Q: What are the starting sequences, and how does the binder sit?

A: The target is a DUF2203 domain-containing protein from Planctomycetota: MGSEKDASDSQSAEKQFTVDSANKTLPLVRAIVRDIVELYRDVSERKSRLEGLRKRRGKSSQSQDDPYREEVEQIQQDLDKDVAKLQGFVDELNDIGIELKDPAVGLVDFPTQMDGKTAFLCWQLGETEVQFWHTVEAGYANKEPLTTRPTDHAV

The starting minibinder has 65 residues: QSEEEEDEEEREVLDFFQKIMEKLMEAGDRKKAIEIVKILWKLFSKGRLEELEELMKKMIKEAEQ

The two are predicted to dock like this:
């Protein structure tokens, strides 16, 4: 008994970024996020088309005698494969301590500490470097620029 | 002045880790790039710069083989 150790604090809390360390991961992060955005858009479009097909065909598409049922099932199966692939990309970000916030535009948060409090550095696909941060409470909508850093005072 | 030297060591370690990651990404070895980030990040986040420096020396030695 007792092989199950409470290690949640050591796993989640240990991945804290600085501005410099977050920027240094961007070559990898950018590649992962680009794949997420592209696949998310493709999956979203195919889901919308499938929903439209089901609505236009009406109630007959739900019957066992519907000649298109096998085609719809194949489309759904292909979508399920790509959703799993998309989750795999999200898992890659999580493995390196980064949180996906919006797959449509490629927004991610890097956990950080600002003045001893938990905060997030935020970056969106298309940005050259990390330039903004926000508190947990304020969220991305109320992000602030990184124009005043503690390292500037050390210099 | 000692604090500036520690910050410079941290920057040098991060610069090396970025260079390796970029080379792995250029080679198309994304899986290995993720693994290197996970290893270095775990050590860096705990402030274990001596262990990180030893890992860097090992990685350089492997690259020379």
């Amino acid at each position: 008994m007792g092989s199950e150790k409470d290690a949640s604090d050591s796993q989640s809390a240990e991945k804290q970024f600085t501005v410099d360390s977050a920027n240094k991961t961007l070559p990898l992060v950018r590649a992962i996020v680009r794949d997420i955005v592209e696949l998310y858009r493709d999956v979203s479009e195919r889901k919308s088309r499938l929903e439209g097909l089901r609505k236009r065909r009406g109630k007959s598409s739900q019957s066992q005698d519907d000649p298109y049922r096998e085609e719809v099932e194949q489309i759904q199966q292909d979508l399920d494969k790509d959703v799993a692939k998309l989750q795999g990309f999200v898992d890659e970000l999580n493995d390196i301590g980064i949180e996906l916030k919006d797959p449509a535009v490629g927004l991610v948060d890097f956990p950080t500490q600002m003045d001893g409090k938990t905060a997030f550095l935020c970056w969106q696909l298309g940005e050259t470097e990390v330039q903004f941060w926000h508190t947990v409470e304020a969220g991305y909508a109320n992000k602030e620029p990184l124009t005043t850093r503690p390292t500037d005072h050390a210099v | 002045q000692s604090e500036e030297e520690e910050d410079e060591e941290e920057r040098e370690v991060l610069d090396f880790f970025q260079k390796i990651m970029e080379k792995l990404m250029e080679a198309g070895d994304r899986k290995k790039a993720i693994e290197i980030v996970k290893i270095l990040w775990k050590l860096f986040s705990k402030g274990r710069l001596e262990e990180l420096e030893e890992l860097m020396k090992k990685m350089i030695k492997e690259a020379e083989q």

All structures and binding effects here are computed, not measured. The binder's first helix lies along the target from Asp20 to Leu28. Its second helix reaches target residues including Leu28 and Ile96, and forms salt bridges to Asp35, Glu92 and Asp95.

Q: Binder Leu14 rests against target Asp20, Ser21 and Lys24. Is L14I likely to harm binding?

A: Yes, it is predicted to. Ile14 keeps Ser21 and Lys24 but loses Asp20, perhaps because branching nearer the backbone alters its reach.

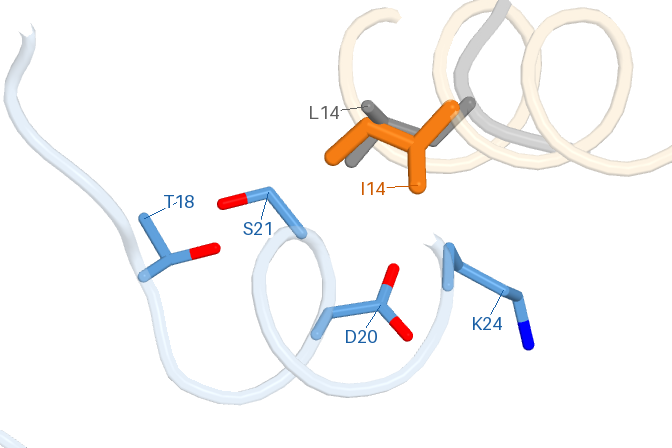
L14I beside target Asp20, Ser21 and Lys24, with the old side chain gray, the new one orange and target residues blue. Here and below, any dashes link polar atoms that lie close in one sampled model; the text follows the consensus of the predictions, so the two can differ.

Q: Binder Ser45 touches target Glu14, while Lys46 has no stable contact. Any benefit from S45P with K46W?

A: None, the pair is a predicted liability. Neither new residue holds onto the target, and proline may disturb the second helix.

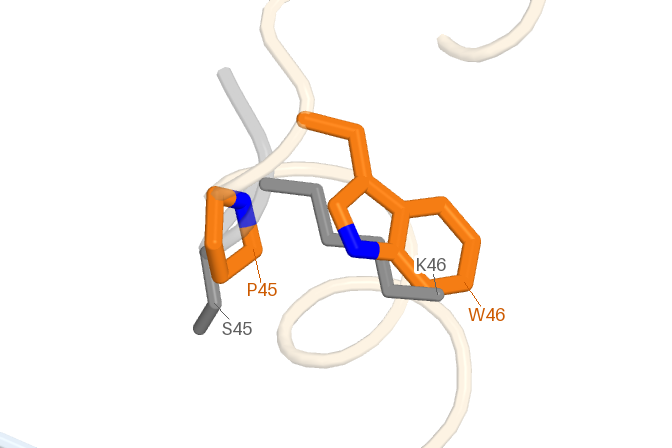
S45P and K46W, with the old binder overlaid on the new pose.

Q: Binder Arg30 touches target Ile32 and Phe89 and pairs with Asp35 and Glu92. Glu4 and Lys46 have no lasting contacts. Can E4P, R30E and K46E be regarded as beneficial?

A: No, they are predicted to be severely detrimental, leaving no reliable binding arrangement. Glu30 would face two like charges, a plausible cause, though the other changes may contribute.

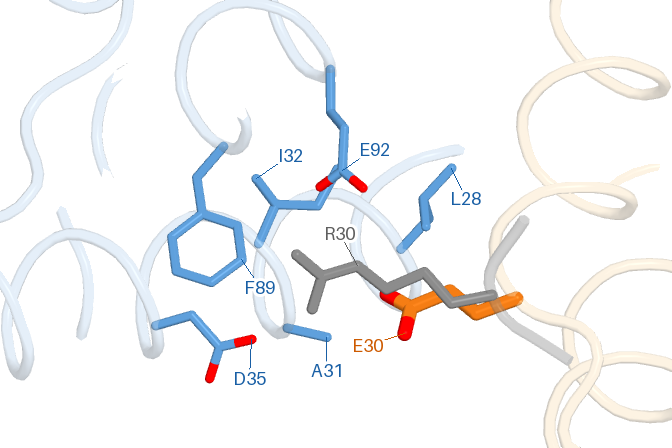
R30E, overlaid on the earlier pose, near target Asp35 and Glu92.

Q: Binder Met21 lies on target Thr25, Pro27 and Leu28, Lys38 pairs with Asp95, and Glu4 is free. Does a variant with E4M, M21V and K38L gain or lose affinity?

A: It likely loses a great deal, and its placement is uncertain. Valine may be too short for that patch, and leucine cannot form the salt bridge.

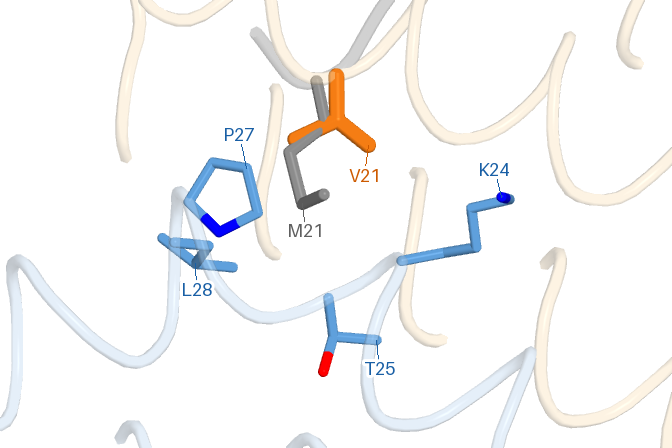
M21V, overlaid on the earlier pose, near target Thr25, Pro27 and Leu28.

Q: Binder Trp41 contacts target Lys15, Phe17 and Ser21. Is W41Q likely to be harmful?

A: No, likely beneficial, and this variant becomes the parent sequence. Gln41 keeps Lys15 and hydrogen bonds to the backbone of target Ile96. A slimmer, polar side chain seems to suit this spot better than the bulky ring.

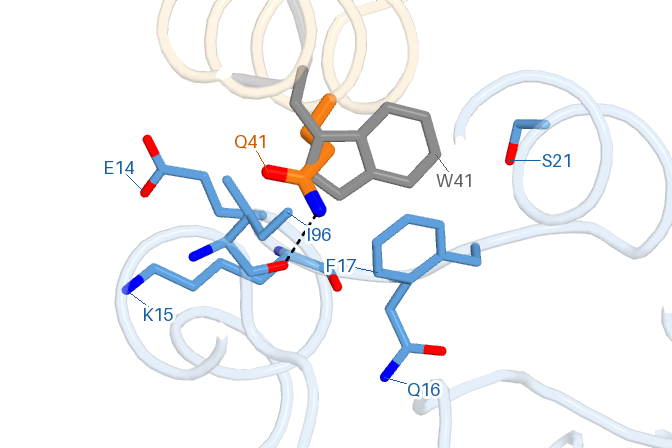
W41Q among target Lys15, Phe17, Ser21 and Ile96.

Q: Binder Asp7 and Glu12 make no steady target contact. Any benefit from D7R with E12Q?

A: No predicted benefit or harm, so the parent sequence stays. The replacements do not engage the target either.

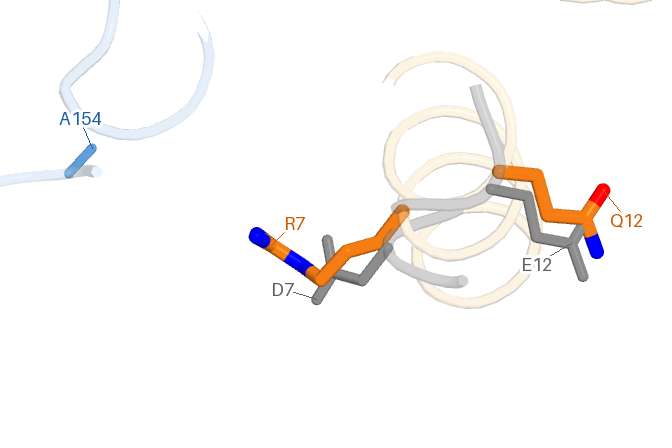
D7R and E12Q, with target Ala154.

Q: Binder Phe17 lies against target Lys24 and Thr25, Gln18 touches Lys24, and Val13 is off the interface. Can V13I, F17L and Q18E be considered beneficial?

A: No, the predicted damage is large. Glu18 gains a salt bridge to Lys24, but Leu17 only grazes that residue, and binder Gln41 loses target Lys15. The new charge pair apparently cannot make up for lost packing.

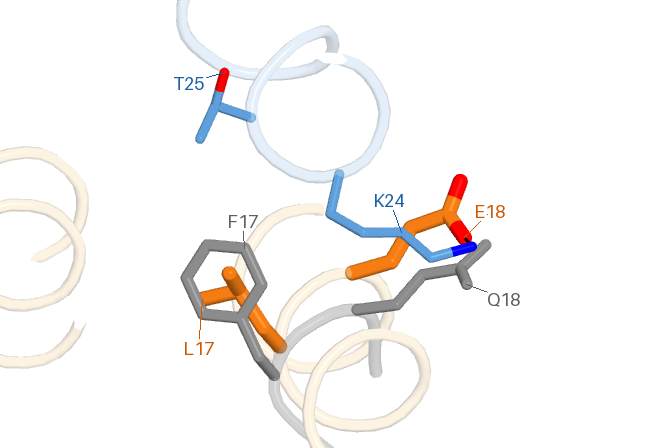
F17L and Q18E beside target Lys24 and Thr25.

Q: Starting from those same contacts, does F17L with Q18N gain or lose affinity?

A: It likely loses affinity. Both new residues touch target Lys24, but Leu17 misses Thr25, which suggests the ring's wider surface is useful.

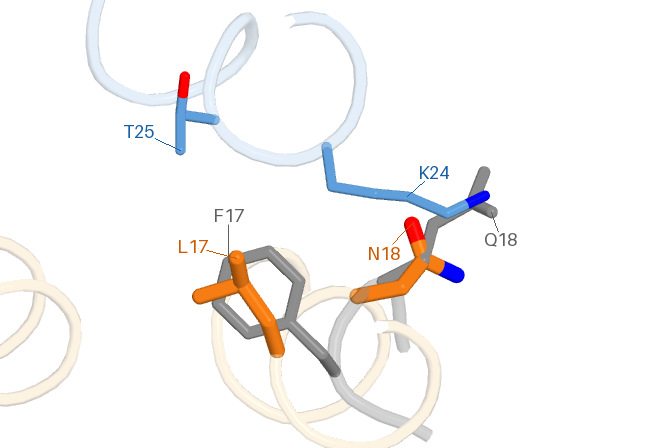
F17L and Q18N beside target Lys24 and Thr25.

Q: Binder Ile34 sits against target Leu28 and Glu92, and Phe17 against Lys24 and Thr25. Is F17Y with I34N likely to hurt?

A: Yes, likely very harmful. Tyr17 hydrogen bonds to the Lys24 backbone, but Asn34 only brushes its target neighbours, and binder Gln18, Met21 and Gln41 each lose a contact. A polar amide is probably a poor partner for Leu28, though either change could be responsible.

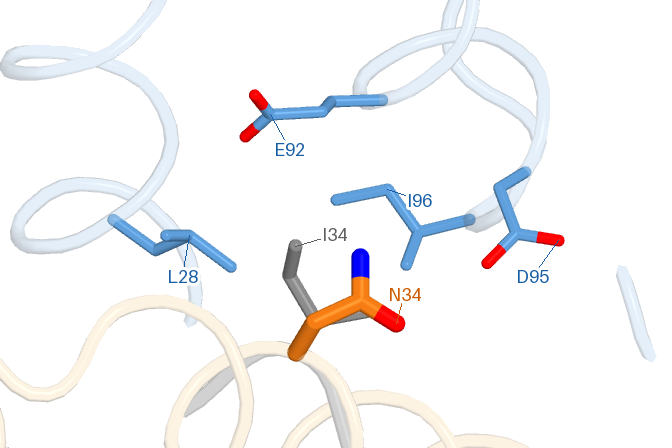
I34N near target Leu28, Glu92, Asp95 and Ile96.

Q: In the parent sequence, Met21 touches target Pro27 and Leu28. Any benefit from M21F?

A: Predicted binding is about the same, so it is not kept. Phe21 adds target Thr25, but binder Phe17 loses Lys24 and Thr25, and Leu14 loses Lys24. The gain and losses may cancel.

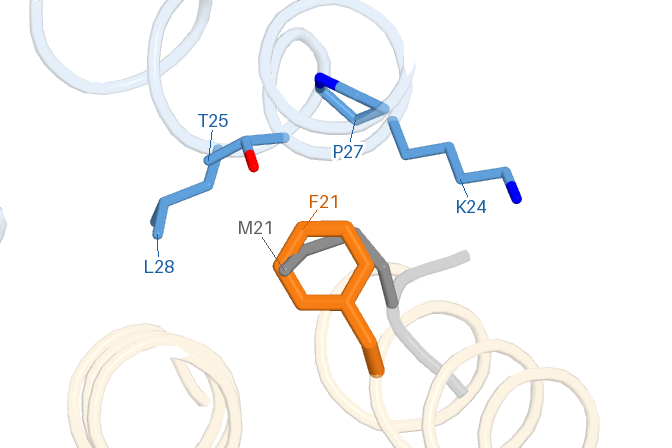
M21F against target Thr25, Pro27 and Leu28.

Q: Binder Arg30 touches target Leu28 and Ile32 and bridges Asp35 and Glu92, while Leu40 skims Ser21. Can R30F with L40Q be called beneficial?

A: No, it is predicted to be detrimental. Phe30 keeps only Leu28, Gln40 has no stable contact, and packing shifts elsewhere. Losing both of the arginine's salt bridges is the likeliest reason.

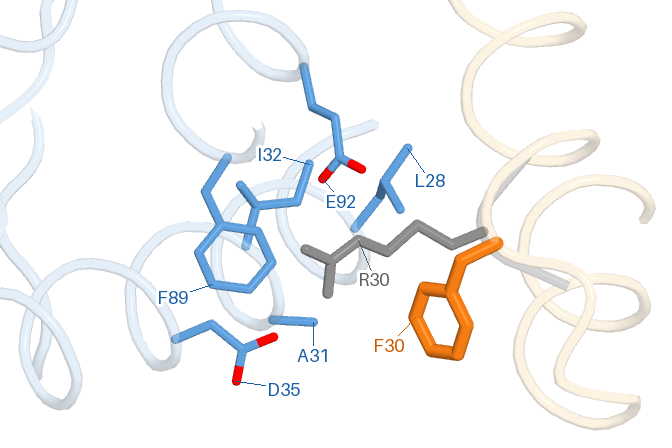
R30F near target Leu28, Ile32, Asp35 and Glu92.

Q: Binder Gln18 touches target Lys24, and Lys19 has no partner there. Does Q18H with K19Y gain or lose affinity?

A: It likely gains, and becomes the parent sequence. His18 still lies against Lys24, and Tyr19 stays clear of the target. The contacts do not explain the gain or show which change provides it.

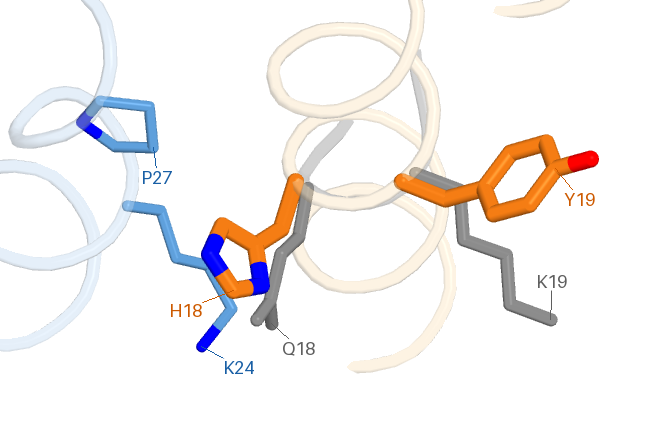
Q18H and K19Y, with target Lys24 and Pro27.

Q: Binder Arg30 holds its salt bridges, Ala33 touches target Leu28, and Gln41 touches Lys15 and bonds to Ile96. Are R30K, A33M and Q41L likely to be harmful?

A: Yes, severely so in the prediction, which finds no dependable placement. Lysine may not span both acids, methionine may crowd Leu28, and leucine cannot make the side-chain hydrogen bond. These effects cannot be separated.

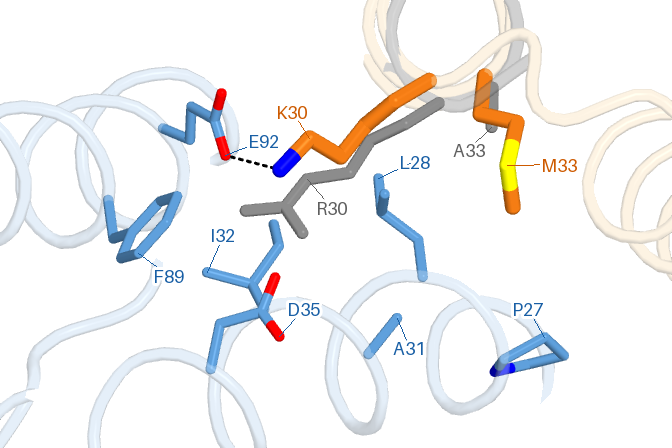
R30K and A33M, overlaid on the earlier pose, near target Leu28, Asp35 and Glu92.

Q: Binder Met21 contacts target Pro27 and Leu28, while Ile39 and Lys58 are off the interface. Any benefit from M21L, I39M and K58E?

A: Yes, a predicted benefit, and all three enter the parent sequence. Leu21 adds target Thr25, binder His18 hydrogen bonds to the Lys24 backbone, and His18 and Glu22 reach Pro27. Binder Lys38 loses its salt bridge to Asp95. Leucine may seat the first helix better, though Met39 and Glu58 could help without touching the target.

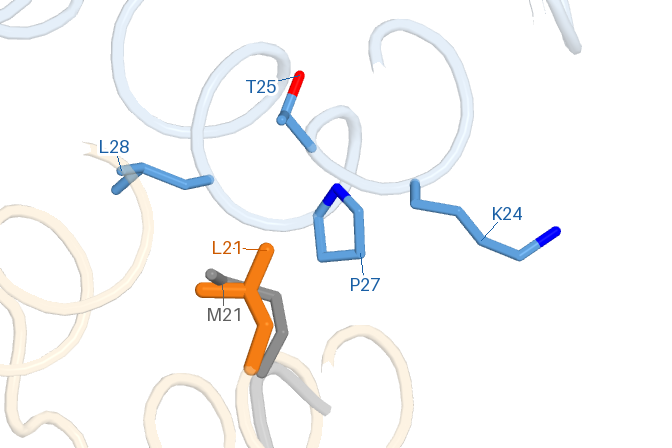
M21L against target Thr25, Pro27 and Leu28.

Q: Binder Ala33 rests on target Leu28, while Glu8 and Glu53 have no steady contacts. Can E8R, A33G and E53K be regarded as beneficial?

A: No, predicted binding falls, even though binder Lys38 pairs with target Asp95 again. Arg8 and Lys53 stay unengaged, and Gly33 hardly reaches Leu28. Removing the methyl group may cost both packing and helix stability.

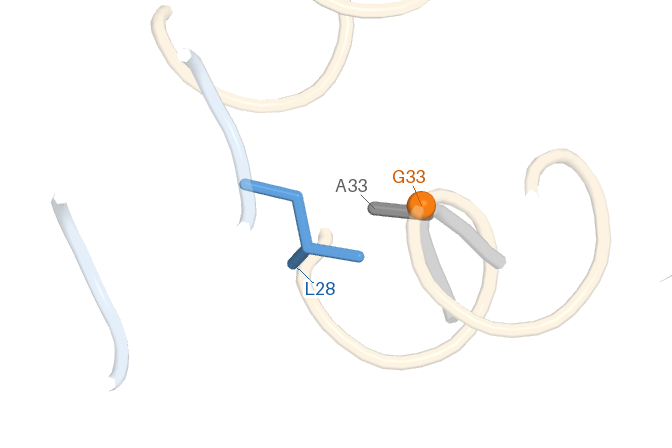
A33G beside target Leu28.

Q: Binder Phe17 covers target Lys24 and Thr25, and Ile36 is off the interface. Does F17M with I36V gain or lose affinity?

A: It likely loses affinity. Met17 keeps both contacts and Val36 makes none, but binder His18 loses its hydrogen bond, Leu21 loses target Leu28 and Met25 loses Pro27. The rigid ring may help position this helix.

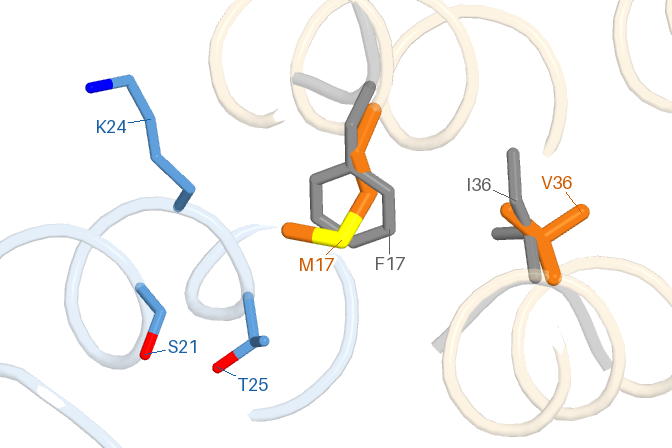
F17M and I36V, with target Ser21, Lys24 and Thr25.

Q: Binder Asp15 grazes target Lys24, Leu21 covers Thr25, Pro27 and Leu28, and Lys38 brushes Asp95 and Ile96. Are D15E, L21M and K38I likely to be harmful?

A: Yes, likely harmful. Glu15 and Met21 keep their predecessors' contacts, and Ile38 sits closer against Asp95 and Ile96. However, binder Leu14 loses target Asp20 and Ser21, and Phe17 loses Lys24, so looser packing along the first helix may be the cause.

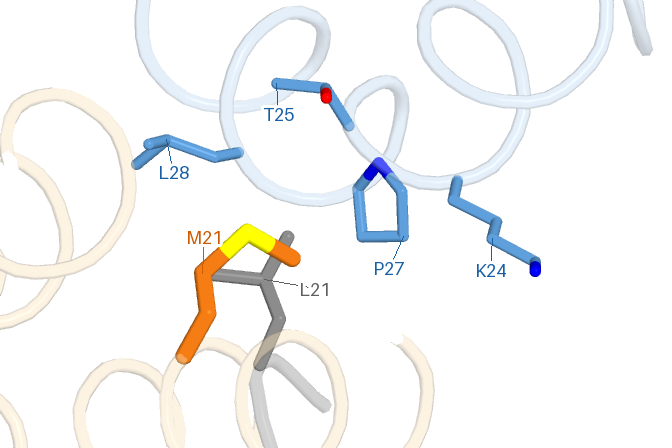
L21M against target Thr25, Pro27 and Leu28.

Q: Which design is best overall?

A: The one carrying Q18H, K19Y, M21L, I39M, W41Q and K58E: QSEEEEDEEEREVLDFFHYILEKLMEAGDRKKAIEIVKMLQKLFSKGRLEELEELMKEMIKEAEQ

It is predicted to bind far better than the start, with a confidently modelled interface. In this complex, binder Gln41 rests on target Phe17 without its earlier hydrogen bond, and Lys46 touches target Glu14.

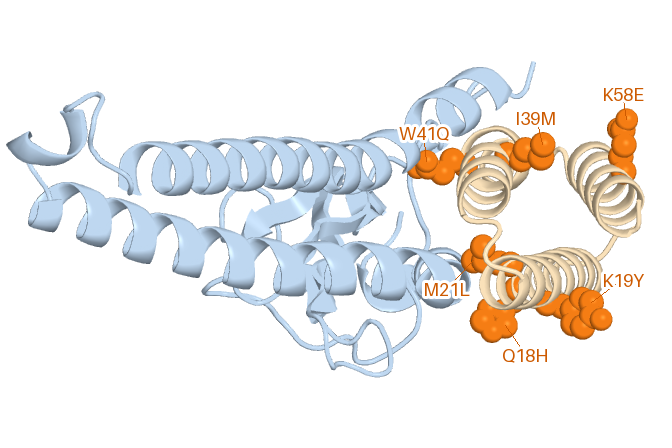
The final complex, with the target pale blue, the binder pale orange and changed side chains as orange spheres.

Q: What does this target want from a binder?

A: The predictions favor close packing along target Asp20 to Leu28. On the binder, that means Leu14, an aromatic Phe17, His18 at the Lys24 backbone, and hydrophobic Leu21 and Met25 over Pro27 and Leu28. On the second helix, they favor Arg30 between target Asp35 and Glu92, small Ala33 and hydrophobic Ile34 and Val37 around Leu28, and glutamine over tryptophan at 41. The salt bridge from binder Lys38 appears dispensable.

They disfavor isoleucine at binder position 14, replacing Phe17 or Arg30, a polar residue at 34, and glycine at 33 or proline at 45 within the helix. Only the preferences at 14 and 41, and the tolerance for phenylalanine at 21, rest on single changes. The rest are inferred from contacts and combined changes.